Biochemist: The site on our target, an ArsR family transcriptional regulator from the TACK group, mixes exposed aromatic and aliphatic side chains with charged ones. How can an antibody Fv cover the greasy parts while satisfying their polar neighbours?

The target is: MPTIKTWKIRPAYFVVLEILEKKGDMIDDDLFGQLKDEFEDLGYKDFNNILMRLEVSGKIRTTSMARGKRRVELIQ

The starting Fv, numbered sequentially along each chain, is: VH: QVQLVQSGAEVKKPGASVKVSCKAFGYTSEDFYMHWVRQAPGQGLEWVGWILINYDSTRYAQKFQGRVTMTRDTSISTAYMELSRLRSDDTAVYYCAREDFLGIIPADSWGQGTMVTVSS VL: DIQMTQSPSSVSASVGDRVTIACQASQYINSRLNWYQQRPGKAPQLLIYKASNLASGVPSRFSGSGSGTDFTLTINSLQPEDFATYYCQQSSVFTATFGGGTKLEIK

This is the structural model for those sequences.
């Protein structure tokens, strides 16, 4: 019988989208803080990778702001 | 390449429920939306909703809120759509369609369709 | 939910003709508009995504354009195998909605 790979991989990506849906555009540090409430082991490097993959896939846009901060928004 | 195989045709009476299955075959390493789309005879395509398989999150079109439930069993790579309180205008072919969560290509694999006939 | 309006509902054309099909969204959707082709008795197949990108294996005679709320699908030099129904579909992060479809008939 052909076998099918398991589908479960990375729930944190979708939690970012849910936070942005409920709260609107956010500064990256605030978003990171809220994401850590569910994923306490999440590092900043992991967070940056999540944002990058969501942006490359067309789910979010990040915009540079002053003092090295980014605004994160859902792509409508 | 992912192939989607759906359960066989169903004949139901008004007021009953139907549960259609969609089994995925092939490689997948990322999460997927499994969309459900229906088409009444001679009519257009109507989006019912999706389930994000690994996260186990669902979104339904407003028309179906309260009557549809989408679930999955990851151990057998199968998604389900259950529609309750059936009526004659629910007669349609029901398709499943897969869309990579982090991909840029929308639904690129469709099941063969499951005919659901609701008649008294 | 976002409503998608397609026009015309059907079109009759000859092989070699240029055909255009319109799709209008009830809300701004940027370029999140896909086109599907459905041949009789078959599941739909992706034709164009993000308004203007051809899916793999789709002939170059197909093109899509538009952004915001107004979109078009164009078939240049219509071929016999293009006899099908065409659907536009918006896909936001959380929802999807199809247009009513356009049936393309060969004269």
């Amino acid at each position: 019988m052909p076998t099918i790979k398991t589908w479960k991989i990375r729930p944190a990506y979708f939690v970012v989208l849910e936070i942005l849906e409920k709260k609107g555009d956010m500064i990256d540090d605030d978003l990171f803080g809220q994401l850590k409430d569910e994923f306490e082991d999440l590092g900043y490097k992991d967070f940056n990778n999540i944002l990058m993959r969501l942006e490359v896939s067309g789910k979010i846009r990040t915009t540079s702001m002053a003092r090295g901060k980014r605004r994160v928004e859902l792509i409508q | 390449q992912v192939q989607l195989v759906q359960s066989g045709a169903e004949v139901k009476k008004p007021g009953a429920s139907v549960k259609v299955s969609c089994k995925a075959f092939g490689y997948t390493s990322e999460d997927f939306y499994m969309h459900w789309v229906r088409q009444a005879p001679g009519q257009g395509l109507e989006w019912v909703g999706w389930i994000l398989i690994n996260y186990d999150s669902t979104r339904y079109a407003q028309k179906f809120q309260g009557r549809v439930t989408m679930t999955r069993d990851t151990s057998i790579s199968t998604a389900y759509m259950e529609l309750s309180r059936l009526r004659s205008d629910d007669t349609a072919v029901y398709y499943c369609a897969r869309e990579d969560f982090l991909g840029i290509i929308p639904a690129d694999s469709w099941g063969q369709g499951t005919m659901v006939t609701v008649s008294s | 939910d976002i409503q998608m309006t397609q026009s015309p509902s059907s079109v009759s054309a000859s092989v070699g003709d240029r055909v255009t099909i319109a799709c209008q969204a009830s809300q701004y959707i940027n370029s999140r508009l896909n086109w599907y082709q459905q041949r009789p008795g078959k599941a739909p197949q992706l034709l164009i995504y993000k308004a203007s990108n051809l899916a793999s294996g789709v002939p170059s005679r197909f093109s899509g354009s538009g952004s915001g709320t107004d979109f078009t699908l164009t078939i240049n030099s219509l071929q016999p195998e293009d006899f099908a129904t065409y659907y536009c579909q918006q896909s936001s992060v959380f929802t999807a909605t199809f247009g009513g479809g356009t049936k393309l008939e060969i004269k």

Structural biologist: All structures and outcomes here are computed rather than measured, with effects on binding inferred from modelled interfaces. Initially, heavy-chain Trp50, Leu52, Tyr55, Ser57 and Phe101 and light-chain Phe94 surround target Phe14, while heavy-chain Arg59 forms a salt bridge with target Glu21.

Biochemist: What happens with threonine in place of light-chain Arg32?

Structural biologist: The modelled interface improves, making this the working design. Arginine lies against target Ile75 and Gln76, hydrogen-bonding to the latter's backbone, whereas threonine only grazes them. However, light-chain Asn30 gains a backbone hydrogen bond with target Gln76, and light-chain Val93 reaches target Leu74. A shorter side chain may let neighbouring residues settle closer.

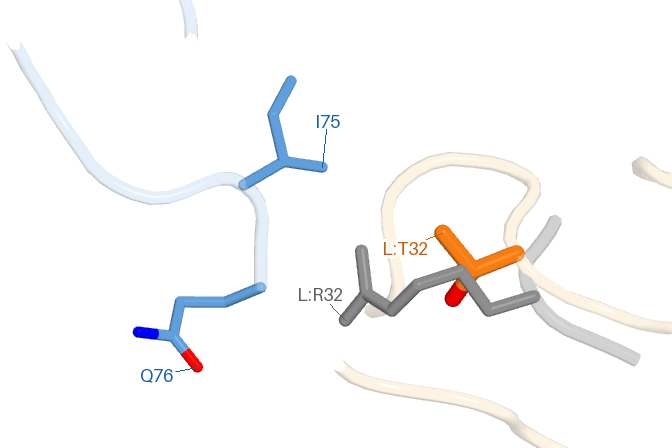
Threonine (orange) in place of light-chain Arg32 (gray), with target Ile75 and Gln76 (blue). These views use one predicted model apiece and draw its polar contacts as dashes; the description keeps to bonds found in a majority of the models.

Biochemist: And threonine in place of heavy-chain Gly103, with glycine in place of light-chain Asn30?

Structural biologist: That candidate comes out behind in the prediction. Previously Gly103 skims target Ser57 and Lys59, and Asn30 makes its backbone bond. The mutant cannot be placed reliably, so its contacts cannot tell us which mutation is responsible.

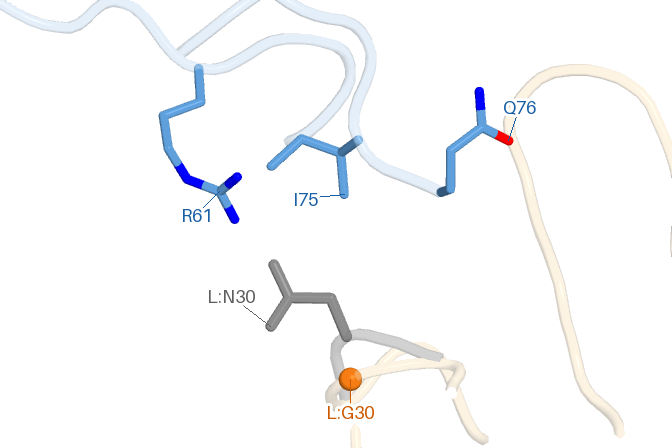
Glycine in place of light-chain Asn30, overlaid on the earlier pose beside target Arg61, Ile75 and Gln76.

Biochemist: What about glutamine in place of heavy-chain Arg59, plus arginine in place of heavy-chain Phe101?

Structural biologist: It falls far behind, with no dependable binding geometry. Glutamine cannot keep the salt bridge to target Glu21, and arginine puts a charge where Phe101 nestles among target Tyr13, Phe14, Leu17 and Lys59. Either could be costly.

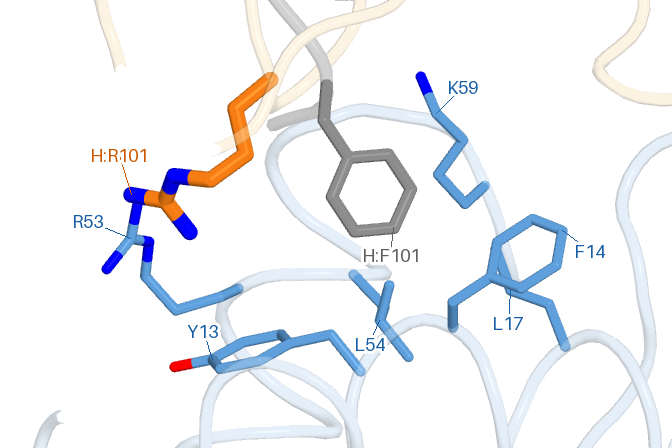
Arginine in place of heavy-chain Phe101, overlaid on the earlier pose among target Tyr13, Phe14, Leu17 and Lys59.

Biochemist: How does leucine in place of heavy-chain Tyr55 fare?

Structural biologist: The modelled interface deteriorates. Leucine keeps tyrosine's contacts with target Pro11 and Phe14 and adds target Ile9, but heavy-chain Ser57 loses touch with Phe14. Perhaps a flat or partly polar side chain fits better here than a branched hydrocarbon.

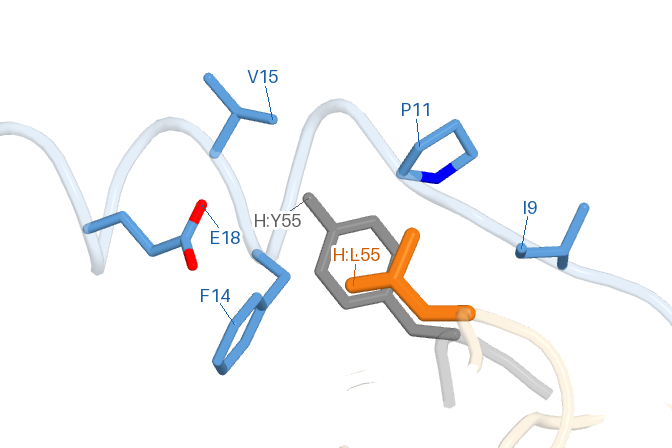
Leucine in place of heavy-chain Tyr55, with target Ile9, Pro11 and Phe14.

Biochemist: And histidine in place of that same Tyr55?

Structural biologist: The prediction is about level, so tyrosine stays. Histidine also rests against target Pro11 and Phe14, and hydrogen-bonds to their backbone. That fits a preference for a polar ring, though the new bonds may merely repay the cost of shedding water.

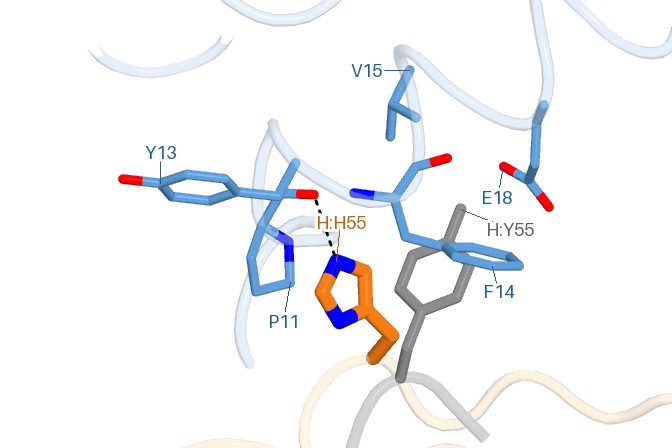
Histidine in place of heavy-chain Tyr55, with target Pro11 and Phe14.

Biochemist: Suppose the heavy chain has phenylalanine in place of Tyr55 and tryptophan in place of Phe101?

Structural biologist: The modelled interface deteriorates sharply, and the new contacts are uncertain. One mutation removes a hydroxyl from the ring beside target Pro11; the other enlarges the ring against target Tyr13 and Leu17. Crowding by tryptophan is plausible, but the two effects are not separated.

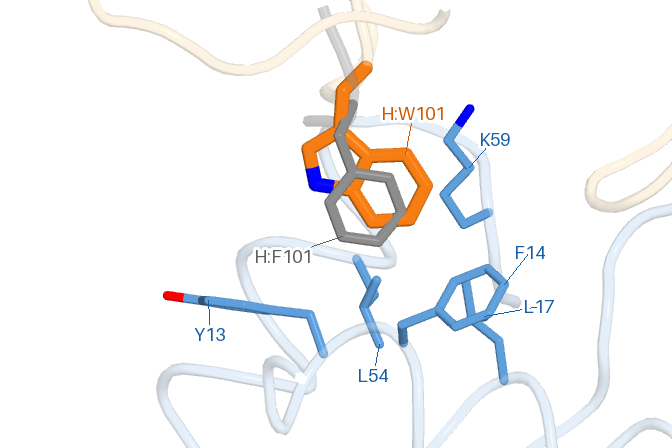
Tryptophan in place of heavy-chain Phe101, with target Tyr13, Phe14, Leu17 and Lys59.

Biochemist: What of methionine in place of heavy-chain Trp50, with histidine in place of light-chain Phe94?

Structural biologist: This pair comes out far behind, without a trustworthy placement. Both original rings touch target Phe14, and Phe94 also meets target Leu17, Glu21 and Leu74. A flexible chain and a more polar ring probably cover this largely hydrophobic patch less well.

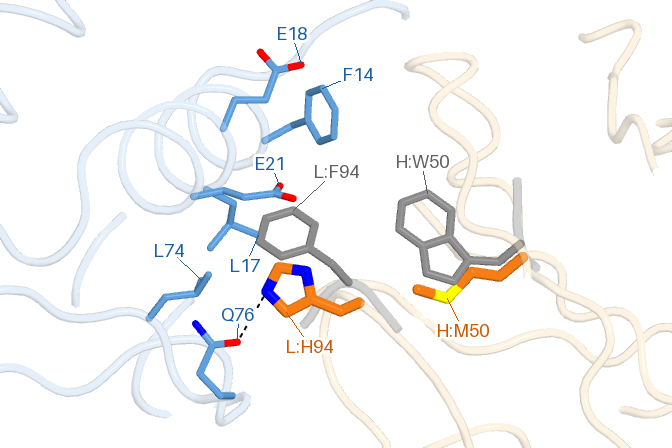
Methionine in place of heavy-chain Trp50 and histidine in place of light-chain Phe94, with target Phe14, Leu17 and Glu21.

Biochemist: How about phenylalanine in place of heavy-chain Leu102, with serine in place of neighbouring Gly103?

Structural biologist: The candidate comes out ahead, and both mutations join the working design. Phenylalanine keeps leucine's contacts with target Tyr13 and Ser57 and adds target Arg53; serine, like glycine, only brushes the surface. Heavy-chain Asp31 gains a hydrogen bond to target Tyr13, although heavy-chain Ser57 and light-chain Val93 lose some contact. The broader ring may help, but serine could contribute too.

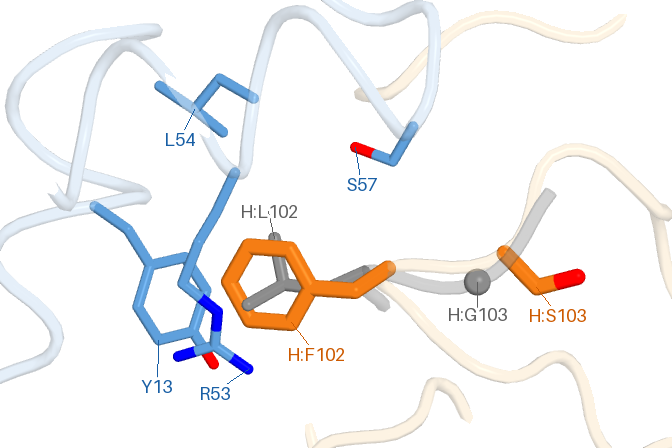
Phenylalanine in place of heavy-chain Leu102 and serine in place of heavy-chain Gly103, with target Tyr13, Arg53 and Ser57.

Biochemist: What does tryptophan in place of light-chain Thr32 do?

Structural biologist: It drops far behind in the prediction. Threonine by now sits against target Gln76, whereas tryptophan yields no convincing arrangement. As with arginine, a large side chain seems ill-suited to this spot by the target's chain end.

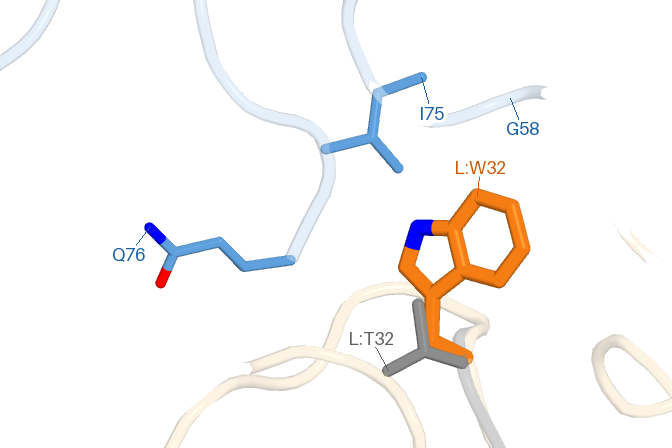
Tryptophan in place of light-chain Thr32, overlaid on the earlier pose near target Gly58, Ile75 and Gln76.

Biochemist: And isoleucine in place of heavy-chain Ser57?

Structural biologist: The modelled interface improves, and isoleucine is kept. Serine has no lasting target contact at this stage, while isoleucine leans on target Phe14. Covering more of that ring apparently outweighs a lost contact between heavy-chain Tyr55 and target Arg10.

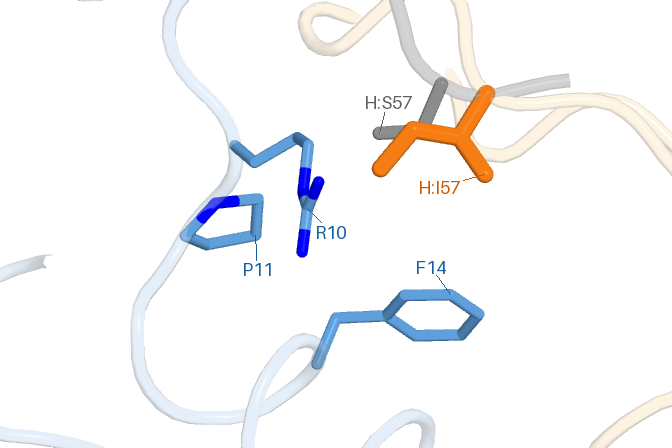
Isoleucine in place of heavy-chain Ser57, with target Arg10, Pro11 and Phe14.

Biochemist: What if the heavy chain takes leucine in place of Tyr33, glycine in place of Asp56 and glutamine in place of Glu99?

Structural biologist: Together they come out ahead, and all are carried forward. Tyr33 only grazes target Lys59, and neither the two acids nor any replacement steadily touches the target. Heavy-chain Phe101 even loses contact with target Leu54, so the contacts do not explain the gain.

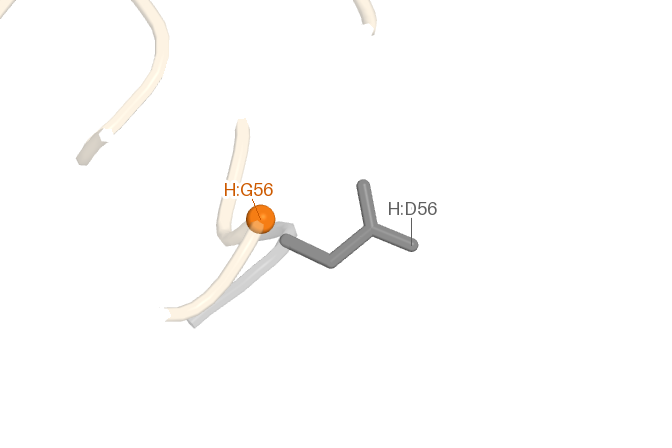
Glycine in place of heavy-chain Asp56, with no target residue near enough to draw.

Biochemist: What about isoleucine in place of heavy-chain Phe102, with tyrosine in place of light-chain Thr32?

Structural biologist: There is a large deterioration in the modelled interface. Isoleucine retains target Tyr13 but gives up target Arg53 and Ser57. Tyrosine meets target Gly58 and Ile75, losing the hydrogen bond threonine now makes to the backbone of target Gln76. Both losses may matter.

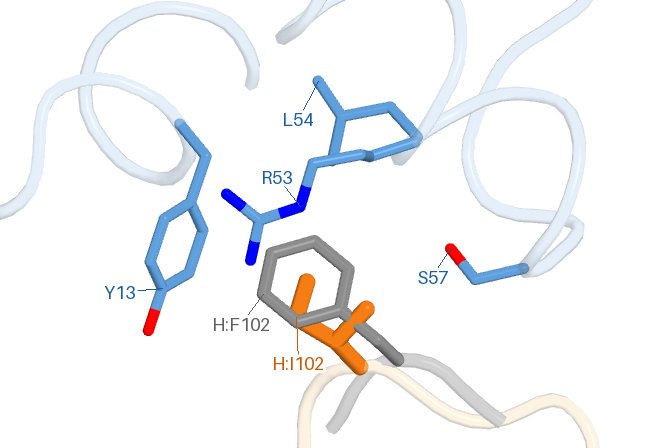
Isoleucine in place of heavy-chain Phe102, with target Tyr13, Arg53 and Ser57.

Biochemist: And asparagine in place of light-chain Ser92?

Structural biologist: The prediction is essentially unchanged, so serine remains. Asparagine reaches target Gln76, where serine has no stable contact, but touching that terminal residue seems to add little.

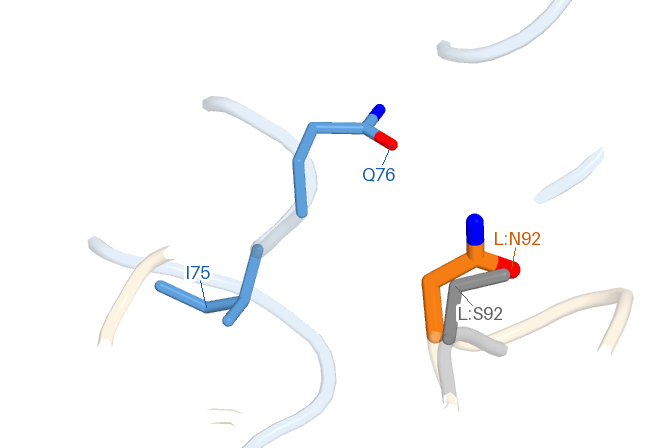
Asparagine in place of light-chain Ser92, with target Ile75 and Gln76.

Biochemist: Suppose the heavy chain has glutamate in place of Asp31, tyrosine in place of Phe102 and phenylalanine in place of Ile104?

Structural biologist: That candidate lands far behind. Glutamate preserves the hydrogen bond to target Tyr13, tyrosine keeps Phe102's partners, and phenylalanine covers target Val56, Ser57 and Gly58, a stretch isoleucine hardly reaches. Yet heavy-chain Phe101 loses target Leu17. Added bulk may shift the loop away from the central patch, though no single mutation can be blamed.

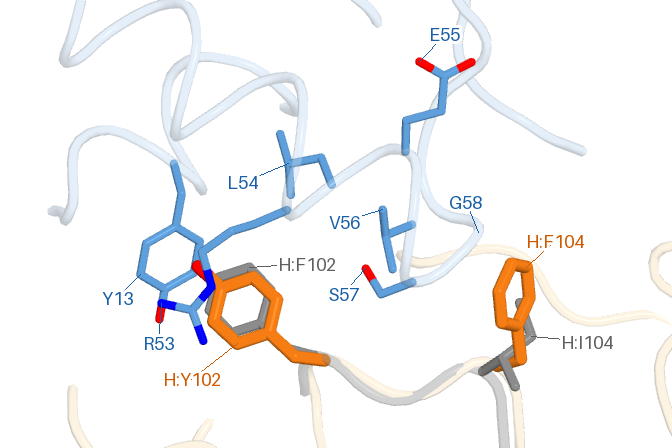
Tyrosine in place of heavy-chain Phe102 and phenylalanine in place of heavy-chain Ile104, with target Tyr13, Arg53, Val56 and Ser57.

Biochemist: What does glycine in place of light-chain Asn30 do alone?

Structural biologist: It roughly ties with the working design, which keeps asparagine. Asn30 now only skims target Arg61, Ile75 and Gln76, and glycine just brushes Gln76. This points toward heavy-chain Thr103 in the earlier paired setback, although the surrounding design has since changed.

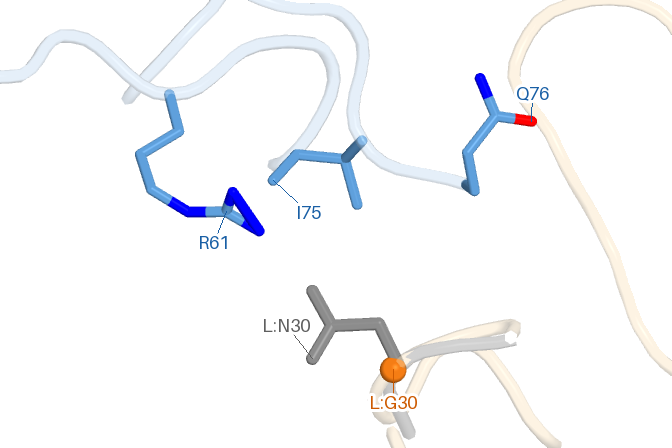
Glycine in place of light-chain Asn30, with target Arg61, Ile75 and Gln76.

Biochemist: Which design is best overall?

Structural biologist: The one combining light-chain Thr32 with heavy-chain Leu33, Gly56, Ile57, Gln99, Phe102 and Ser103. It comes out far ahead of the start, with a confidently predicted interface.

Its sequence is: VH: QVQLVQSGAEVKKPGASVKVSCKAFGYTSEDFLMHWVRQAPGQGLEWVGWILINYGITRYAQKFQGRVTMTRDTSISTAYMELSRLRSDDTAVYYCARQDFFSIIPADSWGQGTMVTVSS VL: DIQMTQSPSSVSASVGDRVTIACQASQYINSTLNWYQQRPGKAPQLLIYKASNLASGVPSRFSGSGSGTDFTLTINSLQPEDFATYYCQQSSVFTATFGGGTKLEIK

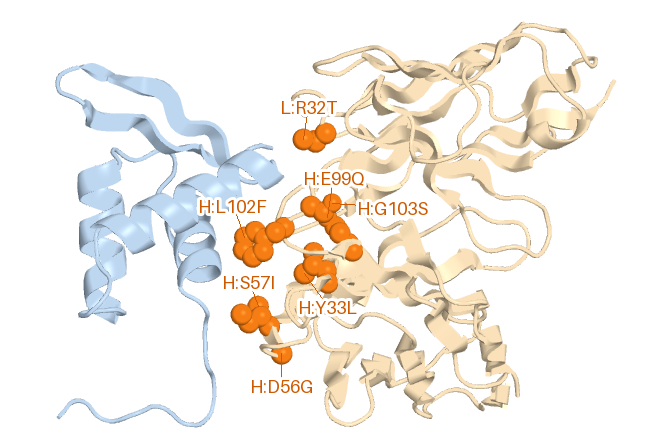
The whole final complex, with the target pale blue, the binder pale orange and side chains that differ from the start as orange spheres.

Biochemist: So what does this target want from a binder?

Structural biologist: The predictions favor hydrophobic cover for target Phe14 and Leu17. Heavy-chain Phe101 and light-chain Phe94 contact both, while heavy-chain Trp50 and Ile57 flank Phe14. Heavy-chain Phe102 spans target Tyr13, Arg53 and Ser57, and heavy-chain position 55 suits a polar ring, tyrosine or histidine.

Polar contacts border that core: heavy-chain Arg59 pairs with target Glu21, heavy-chain Asp31 bonds to target Tyr13, and heavy-chain Phe101 and Ser103 make backbone hydrogen bonds to target Lys59. Beside target Gln76, the predictions favor compact threonine at light-chain position 32.

They argue against bulk there, and against leucine at heavy-chain position 55. With less certainty, because those mutations come in combinations, they also discourage making the core rings larger or more polar, or exchanging them for aliphatic or charged side chains.